Student: The target is arsenate reductase from Snodgrassella: MSIRIYGISQCNTVKKARQWLIEQHISAEFIDLKKIPPTITDLQHWLTQIPKETLINSKGTTWRKLSADEKLNALSSNEAAINLMMNQPSVIKRPILVNNQRVLVGFDAQQYTEFLA

The starting nanobody, numbered sequentially along its chain, is: QVQLQESGGGLVAAGGSLRLSCAASGNIYRVLVSGWYRQAPGKERELVASIDDGSSLKYADSVKGRFTISRDNAKNTVYLAMASLKPEDTAVYYCAAIYFITLGGGGTSDVIYMYWGQGTQVTVSS

In silico complex, binder last:
């Protein structure tokens, strides 16, 4: 029923996505990942649709600061990836848009249009 | 697609040495991290050694001073030199690596992928 958008409020891409939703008159609940880290259940659900390698922001500072062993272990299983994302939510690619169990990563206006139709 | 193939395992007496190789083939643009895992019967898989793209090295405490990880980028091959082997080192050894890959059409990806080898048995007799 409800549309949720997860992200970090100061992130430019998240700001663009939220403004686009307002302009389209689409009501969405914003969930700030730094205030409310995602649950194990959320991450398990997202991983059914988005590979951990896509969900983790490999270009971000949080990922780049990980040591070699931490990077290998984080990608070695979905359970290890979930642990990283719960403990360091900044590593998650954002925004995450959730509508009727469907999950979309990142912001592109054409993709949002198709996803929400 | 990337494939990793381990070689160099086998049976060795305690105190002996082995050198494992992990050759990578496929559409690799750049290696980010390589490592060796092992899994003994009835135990969880553990990371033994790792090397990143800046040649920073990490080892498990149980193998430090006895094992050495190295990489030959020209051959897309990672090695694990194992010395002073103990019966406790008996396990299946798997190589793993994180790569940036080359996309179809000749482009490159900023998306990472992790790949695993099929494993090679190391057995250390007392």
């Amino acid at each position: 029923m409800s549309i949720r958008i997860y992200g970090i409020s100061q992130c430019n891409t998240v700001k663009k996505a939220r403004q686009w939703l307002i302009e389209q008159h689409i009501s969405a609940e914003f969930i700030d990942l730094k205030k409310i880290p995602p649950t194990i259940t959320d991450l398990q659900h997202w991983l059914t649709q988005i590979p951990k390698e896509t969900l983790i922001n490999s270009k971000g500072t949080t990922w780049r600061k990980l040591s070699a062993d931490e990077k290998l272990n984080a990608l070695s299983s979905n359970e290890a990836a979930i642990n990283l994302m719960m403990n360091q939510p900044s590593v998650i690619k954002r925004p995450i848009l959730v509508n009727n169990q469907r999950v979309l990563v990142g912001f592109d206006a054409q993709q949002y249009t198709e996803f929400l139709a | 697609q990337v494939q990793l193939q381990e070689s160099g395992g086998g049976l060795v007496a305690a105190g002996g040495s082995l050198r494992l190789s992990c050759a990578a083939s496929g559409n690799i643009y750049r290696v980010l991290v390589s490592g060796w895992y092992r899994q003994a019967p009835g135990k969880e898989r553990e990371l033994v050694a790792s090397i990143d793209d800046g040649s920073s090295l990490k080892y498990a405490d149980s193998v430090k001073g006895r094992f050495t990880i190295s990489r030959d980028n020209a051959k897309n091959t990672v090695y694990l030199a194992m010395a002073s082997l103990k019966p406790e080192d008996t396990a299946v050894y798997y190589c793993a690596a994180i790569y940036f890959i080359t996309l179809g059409g000749g482009g490159t990806s900023d998306v990472i992928y992790m790949y695993w080898g099929q494993g090679t048995q190391v057995t250390v007799s007392s």

Tutor: All structures and binding outcomes here are computed, and none has been measured experimentally.

Student: What do the replacements V33P and G35Y do in the nanobody's CDR1?

Tutor: They make a far poorer predicted binder, with no reliable placement on the target. V33 originally rests against the target's A68, K71 and L72, while G35 just grazes L72. Proline may distort the backbone, or tyrosine may be too bulky for a glycine's space. The starting design remains the parent.

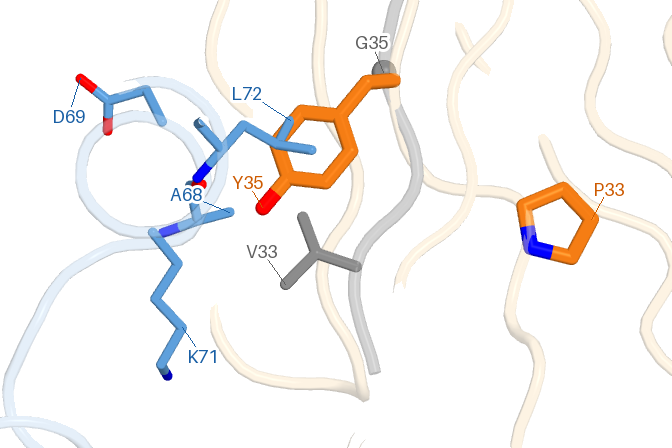
V33P and G35Y overlaid on the parent's pose near target A68, D69, K71 and L72, with old side chains gray, new ones orange and target residues blue. Each close-up shows one of several predicted models, with close polar atoms joined by dashes; the description keeps to bonds found in a majority of the models.

Student: What about Y113R in CDR3?

Tutor: This candidate is a much better predicted binder and becomes the parent. Tyrosine only brushes the target's E53, and arginine brushes E53 and T54. Elsewhere, the backbone of binder M114 gains a hydrogen bond to E53 and binder I98 reaches target W63, while V33 and I112 give up some packing. A positive charge plausibly suits acidic E53, though no salt bridge appears.

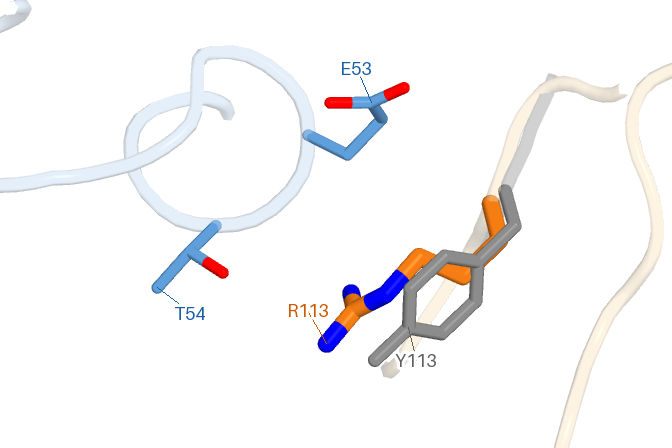
Y113R beside target E53 and T54.

Student: And L32I with G35N in CDR1?

Tutor: The pair is far inferior by the score, and no trustworthy complex emerges. In the parent, L32 lies against the target's W63 and K71. Isoleucine branches closer to the backbone and might fit differently, while asparagine puts a polar group near target L72. Either could be responsible.

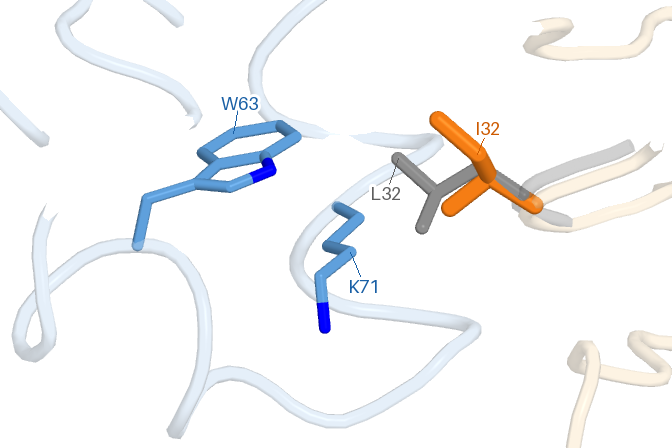
L32I overlaid on the parent's pose near target W63 and K71.

Student: How does G35F fare alongside T108S in CDR3?

Tutor: It gives a much poorer predicted binder whose position is uncertain. T108 has no lasting target contact to lose, so suspicion falls on position 35, beside target L72. Polar and aromatic side chains there have both accompanied a lost pose, suggesting a lack of room, although always with a second replacement present.

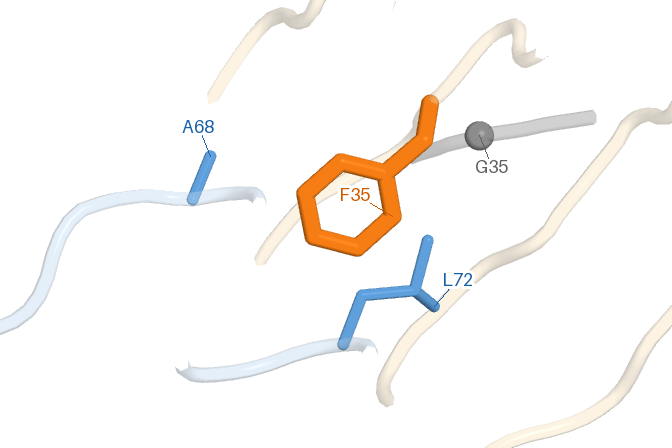
G35F near target A68 and L72.

Student: Suppose L32F is combined with M114D in CDR3?

Tutor: That is predicted to destabilize the complex severely, leaving no dependable pose. M114 normally covers the target's L72, L75 and S76. Aspartate would bring a negative charge to that largely hydrophobic patch, close to acidic E53. Phenylalanine at 32 might also crowd target W63.

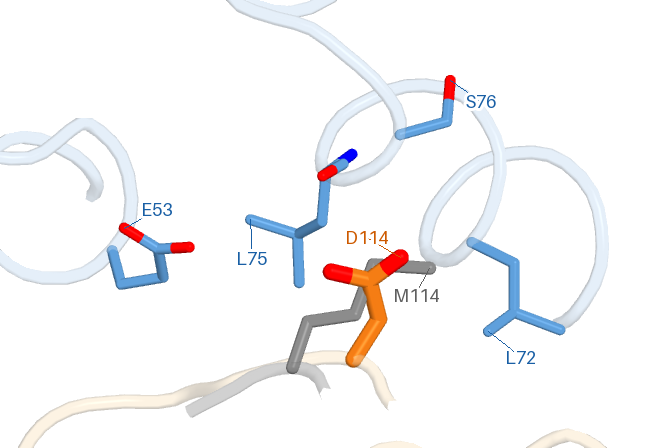
M114D among target E53, L72, L75 and S76.

Student: What happens with R30S in CDR1 and S109D in CDR3?

Tutor: The candidate is about level by the score, so the parent stays. Neither position holds on to the target before or after, which may explain why the charge changes matter so little. Binder D52 loses touch with target A68 at no evident cost.

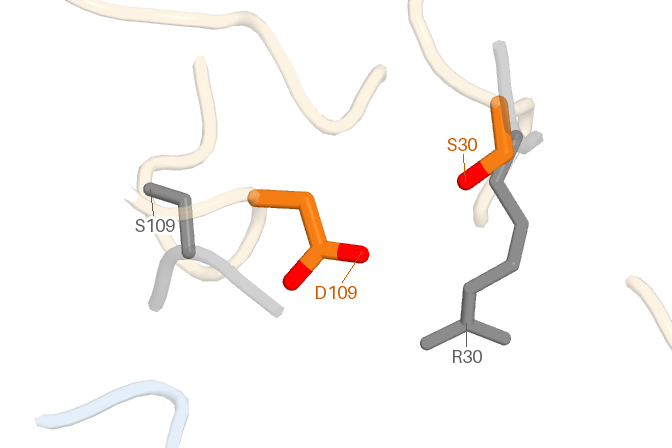
R30S and S109D, with no target residue close enough to draw.

Student: And S50G alone, in CDR2?

Tutor: It is a poorer predicted binder. Serine sits against the target's A68, whereas glycine only skims A68 and L72. Binder K58 loses its salt bridge to target D69, and I98 and I112 lose packing on target K71 and W63. New contacts, including a salt bridge from binder D52 to K71, apparently do not compensate. The small serine may help seat this face of the nanobody.

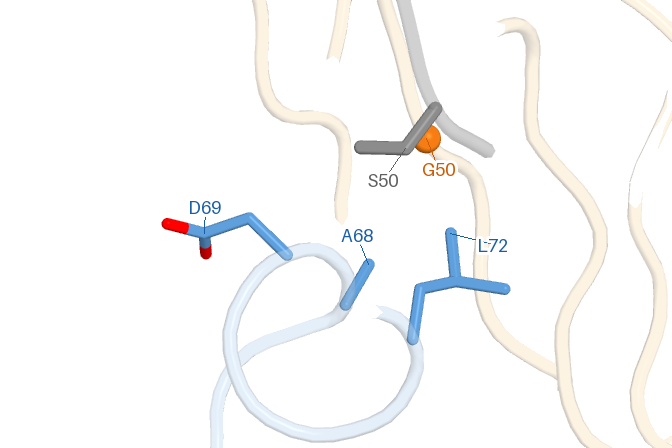
S50G near target A68, D69 and L72.

Student: What comes of T108S with D110Y, both in CDR3?

Tutor: This candidate is inferior by the score. D110 lies against the target's K59 and hydrogen bonds through its backbone to target S58. Tyrosine keeps only a glancing contact with K59. Position 108 stays clear of the target, making D110Y the likelier cause.

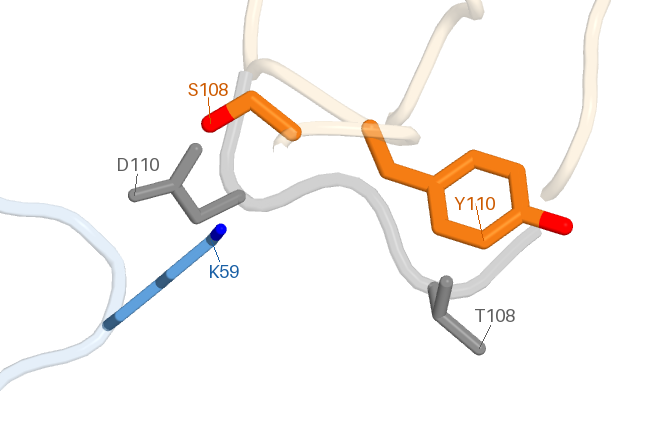
D110Y and T108S near target K59, with the parent overlaid on the new pose.

Student: How about S34G in CDR1 with D110I?

Tutor: Together they are predicted to destabilize the complex greatly. Position 34 still only grazes target L72, but isoleucine at 110 drops the contacts with target S58 and K59. The binder's framework Y37 also loses its hydrogen bonds to target N73 and the L72 backbone, although V33 regains K71. The interface seems to shift more widely, and either replacement could contribute.

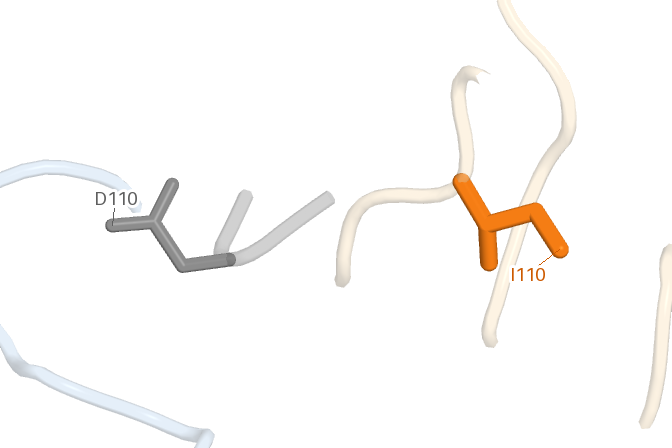
D110I with the parent overlaid on the new pose and no target residue close enough to draw.

Student: What do Y29V in CDR1 and G54P in CDR2 do?

Tutor: Predicted binding is essentially unchanged, and the parent is kept. Neither position engages the target in either form. Binder V33 picks up target K71 and S50 hydrogen bonds to the target's D69 backbone, while D110 lets go of target S58 and K59. These changes may offset each other.

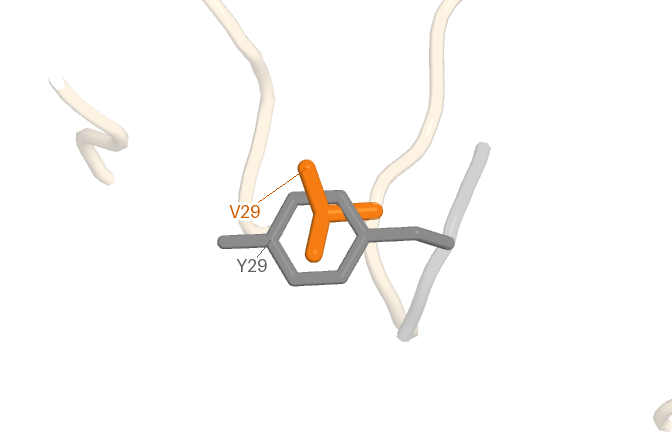
Y29V, with no target residue near enough to show.

Student: And L32Q together with D110S?

Tutor: The candidate is comparable by the score and is not carried forward. Glutamine keeps leucine's contact with target K71 and trades packing against W63 for a hydrogen bond to it. Serine loses the bond to target S58 and only brushes K59. So aspartate at 110 is not indispensable. Perhaps a small polar residue is tolerated better than a bulky one, or glutamine makes up the loss.

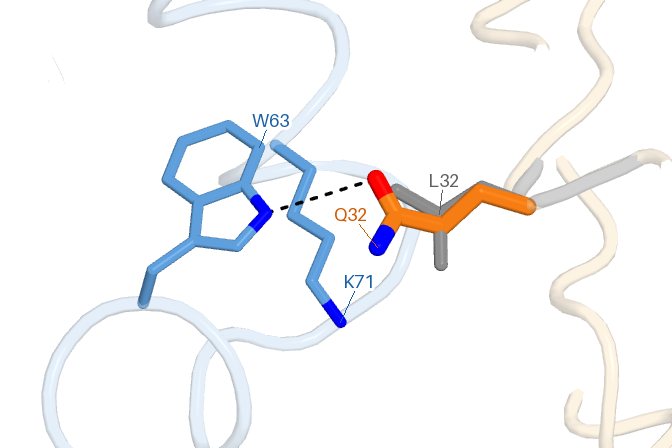
L32Q beside target W63 and K71.

Student: What about D52E and S56D in CDR2?

Tutor: They are predicted to stabilize the complex, and this becomes the parent. D52 rests on the target's A68, whereas the longer glutamate forms a salt bridge with K71. Position 56, previously unengaged, now hydrogen bonds to the A68 backbone. Binder R113 also gains a hydrogen bond to target T54, though binder K58 loses its salt bridge to D69. Both replacements add contacts, so the credit cannot be divided.

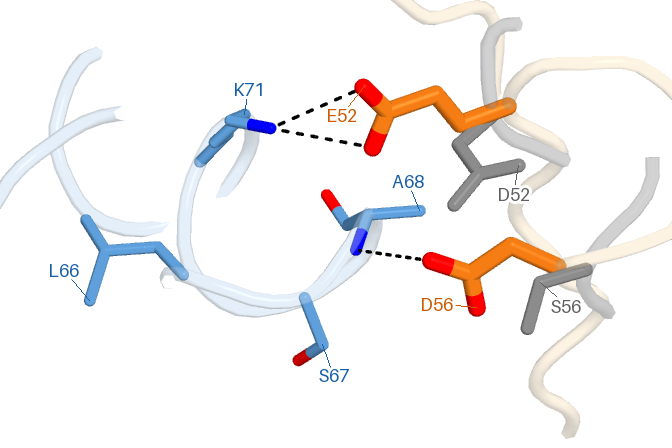
D52E and S56D near target L66, S67, A68 and K71.

Student: What does D110Y do by itself on this parent?

Tutor: It makes a poorer predicted binder. Here D110 forms a salt bridge with target K59, while tyrosine finds no stable contact, and binder R113 loses its bond to T54. This isolates the cost of tyrosine, which probably fits poorly and cannot complement the lysine's charge.

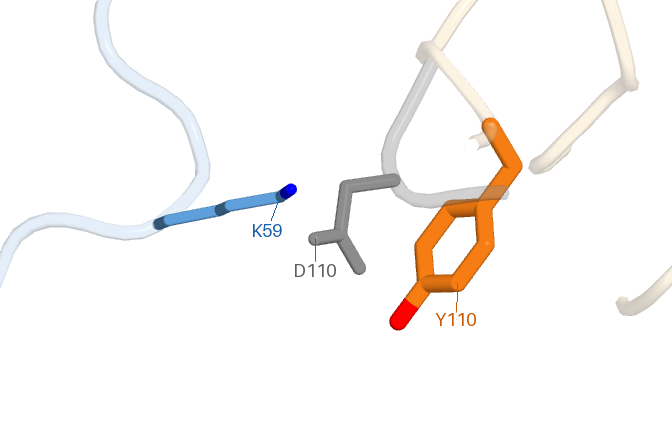
D110Y near target K59.

Student: And E52N with A96Y in CDR3?

Tutor: That candidate is far inferior by the score and cannot be placed reliably. Asparagine lacks the charge for the salt bridge to target K71. A96 lies at the edge of target L72, where tyrosine may be too large. The pair does not reveal which matters more.

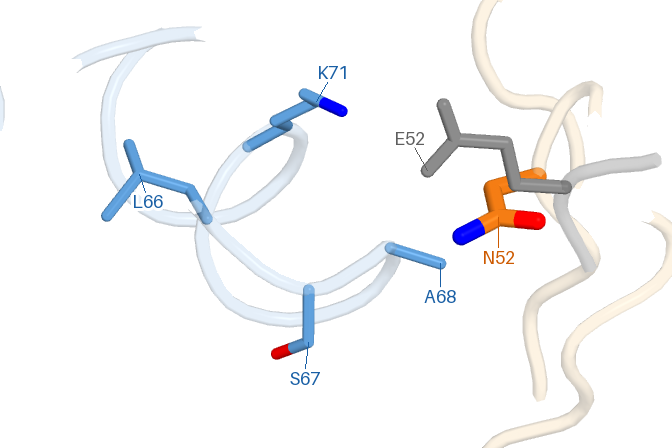
E52N overlaid on the parent's pose near target L66, S67, A68 and K71.

Student: How do F100R and M114F in CDR3 fare?

Tutor: They give a better predicted binder, which becomes the parent. Like methionine, F114 covers the target's L72, L75 and S76 and keeps the backbone hydrogen bond to E53. Position 100 has no lasting contact either way, and binder I98 loses target W63. The contacts do not explain the gain. The ring may fill the hydrophobic patch more snugly, but F100R could also contribute.

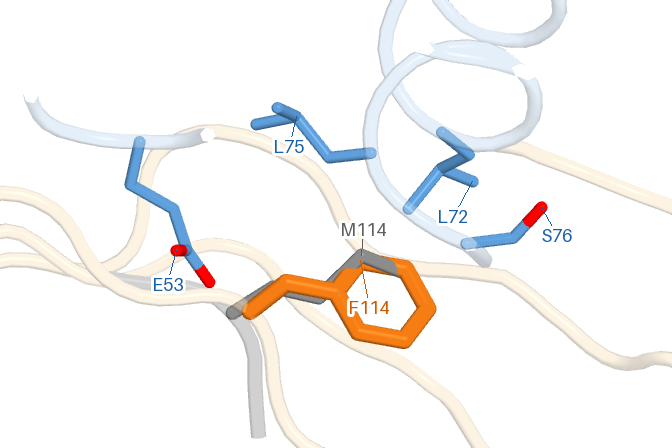
M114F among target E53, L72, L75 and S76.

Student: What about A97H, also in CDR3?

Tutor: It is predicted to destabilize the complex. Alanine lightly touches target L72, and histidine makes no steady contact. Binder V33 loses target K71, and R113 loses its packing against E53. The larger side chain may push the neighboring loops out of position.

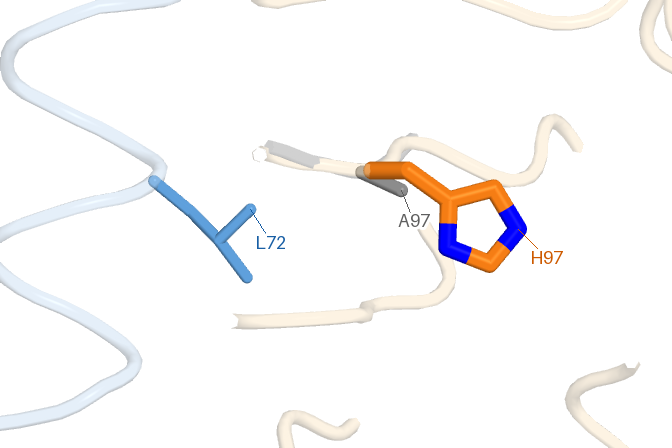
A97H near target L72.

Student: And E52Q with I112S in CDR3?

Tutor: The result is inferior by the score. Glutamine stays against target K71, hydrogen bonds to it and to the L66 backbone, and touches A68, but the salt bridge is gone. Serine only skims target E53 and S58, where isoleucine sat firmly against S58. Either the lost charge or the lost packing could outweigh the new hydrogen bonds.

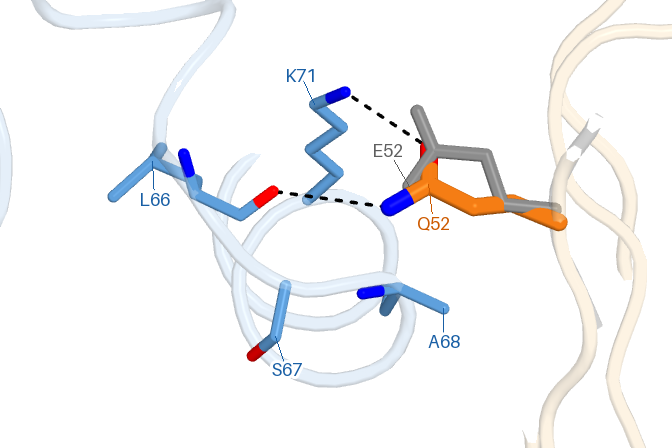
E52Q near target L66, S67, A68 and K71.

Student: What happens with A97D and R113F?

Tutor: This is a far poorer predicted binder. Aspartate loses alanine's light contact with target L72, and phenylalanine only grazes E53, against which arginine rested. Binder F114 loses its backbone bond to E53 and V33 loses K71, although I112 gains target W63 and L75. The pattern fits a preference for arginine over aromatics at 113, but A97D may share the blame.

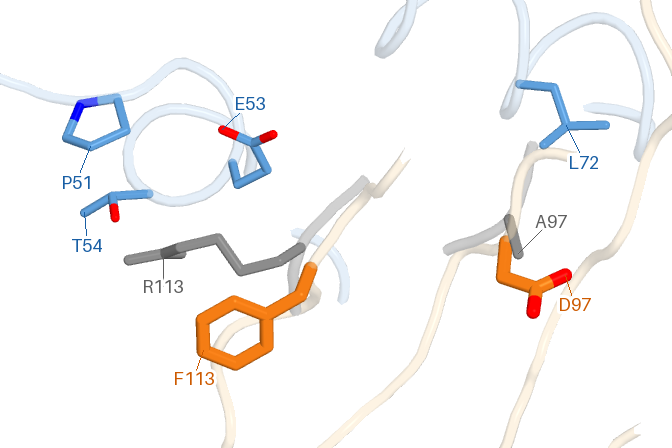
R113F and A97D near target P51, E53, T54 and L72.

Student: Which design comes out best overall?

Tutor: The one carrying D52E, S56D, F100R, Y113R and M114F. It is a much better predicted binder than the start, with a confidently modelled interface: QVQLQESGGGLVAAGGSLRLSCAASGNIYRVLVSGWYRQAPGKERELVASIEDGSDLKYADSVKGRFTISRDNAKNTVYLAMASLKPEDTAVYYCAAIYRITLGGGGTSDVIRFYWGQGTQVTVSS

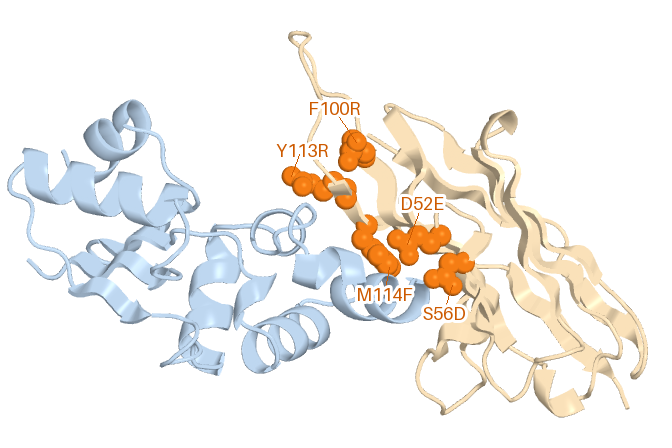
The whole final complex, with the target pale blue, the binder pale orange and the side chains that differ from the start as orange spheres.

Student: So what does this target want from a binder?

Tutor: The predictions favor hydrophobic cover for the target's helical stretch from A68 to S76, supplied by binder V33, I98 and F114, with framework L47 and W116 alongside. Around it they favor complementary charges: binder E52 for target K71, D110 for K59 and, most clearly, R113 beside E53. Hydrogen bonds run from binder Y37 to target N73, S50 to the D69 backbone, and the F114 backbone to E53.

They favor keeping glycine at binder position 35, serine at 50 and alanine at 96 and 97, and avoiding bulky hydrophobic residues at 110, aspartate at 114 and neutral amides at 52. Of those cautions, only S50G, A97H and D110Y rest on single replacements, and the others are inferences from pairs.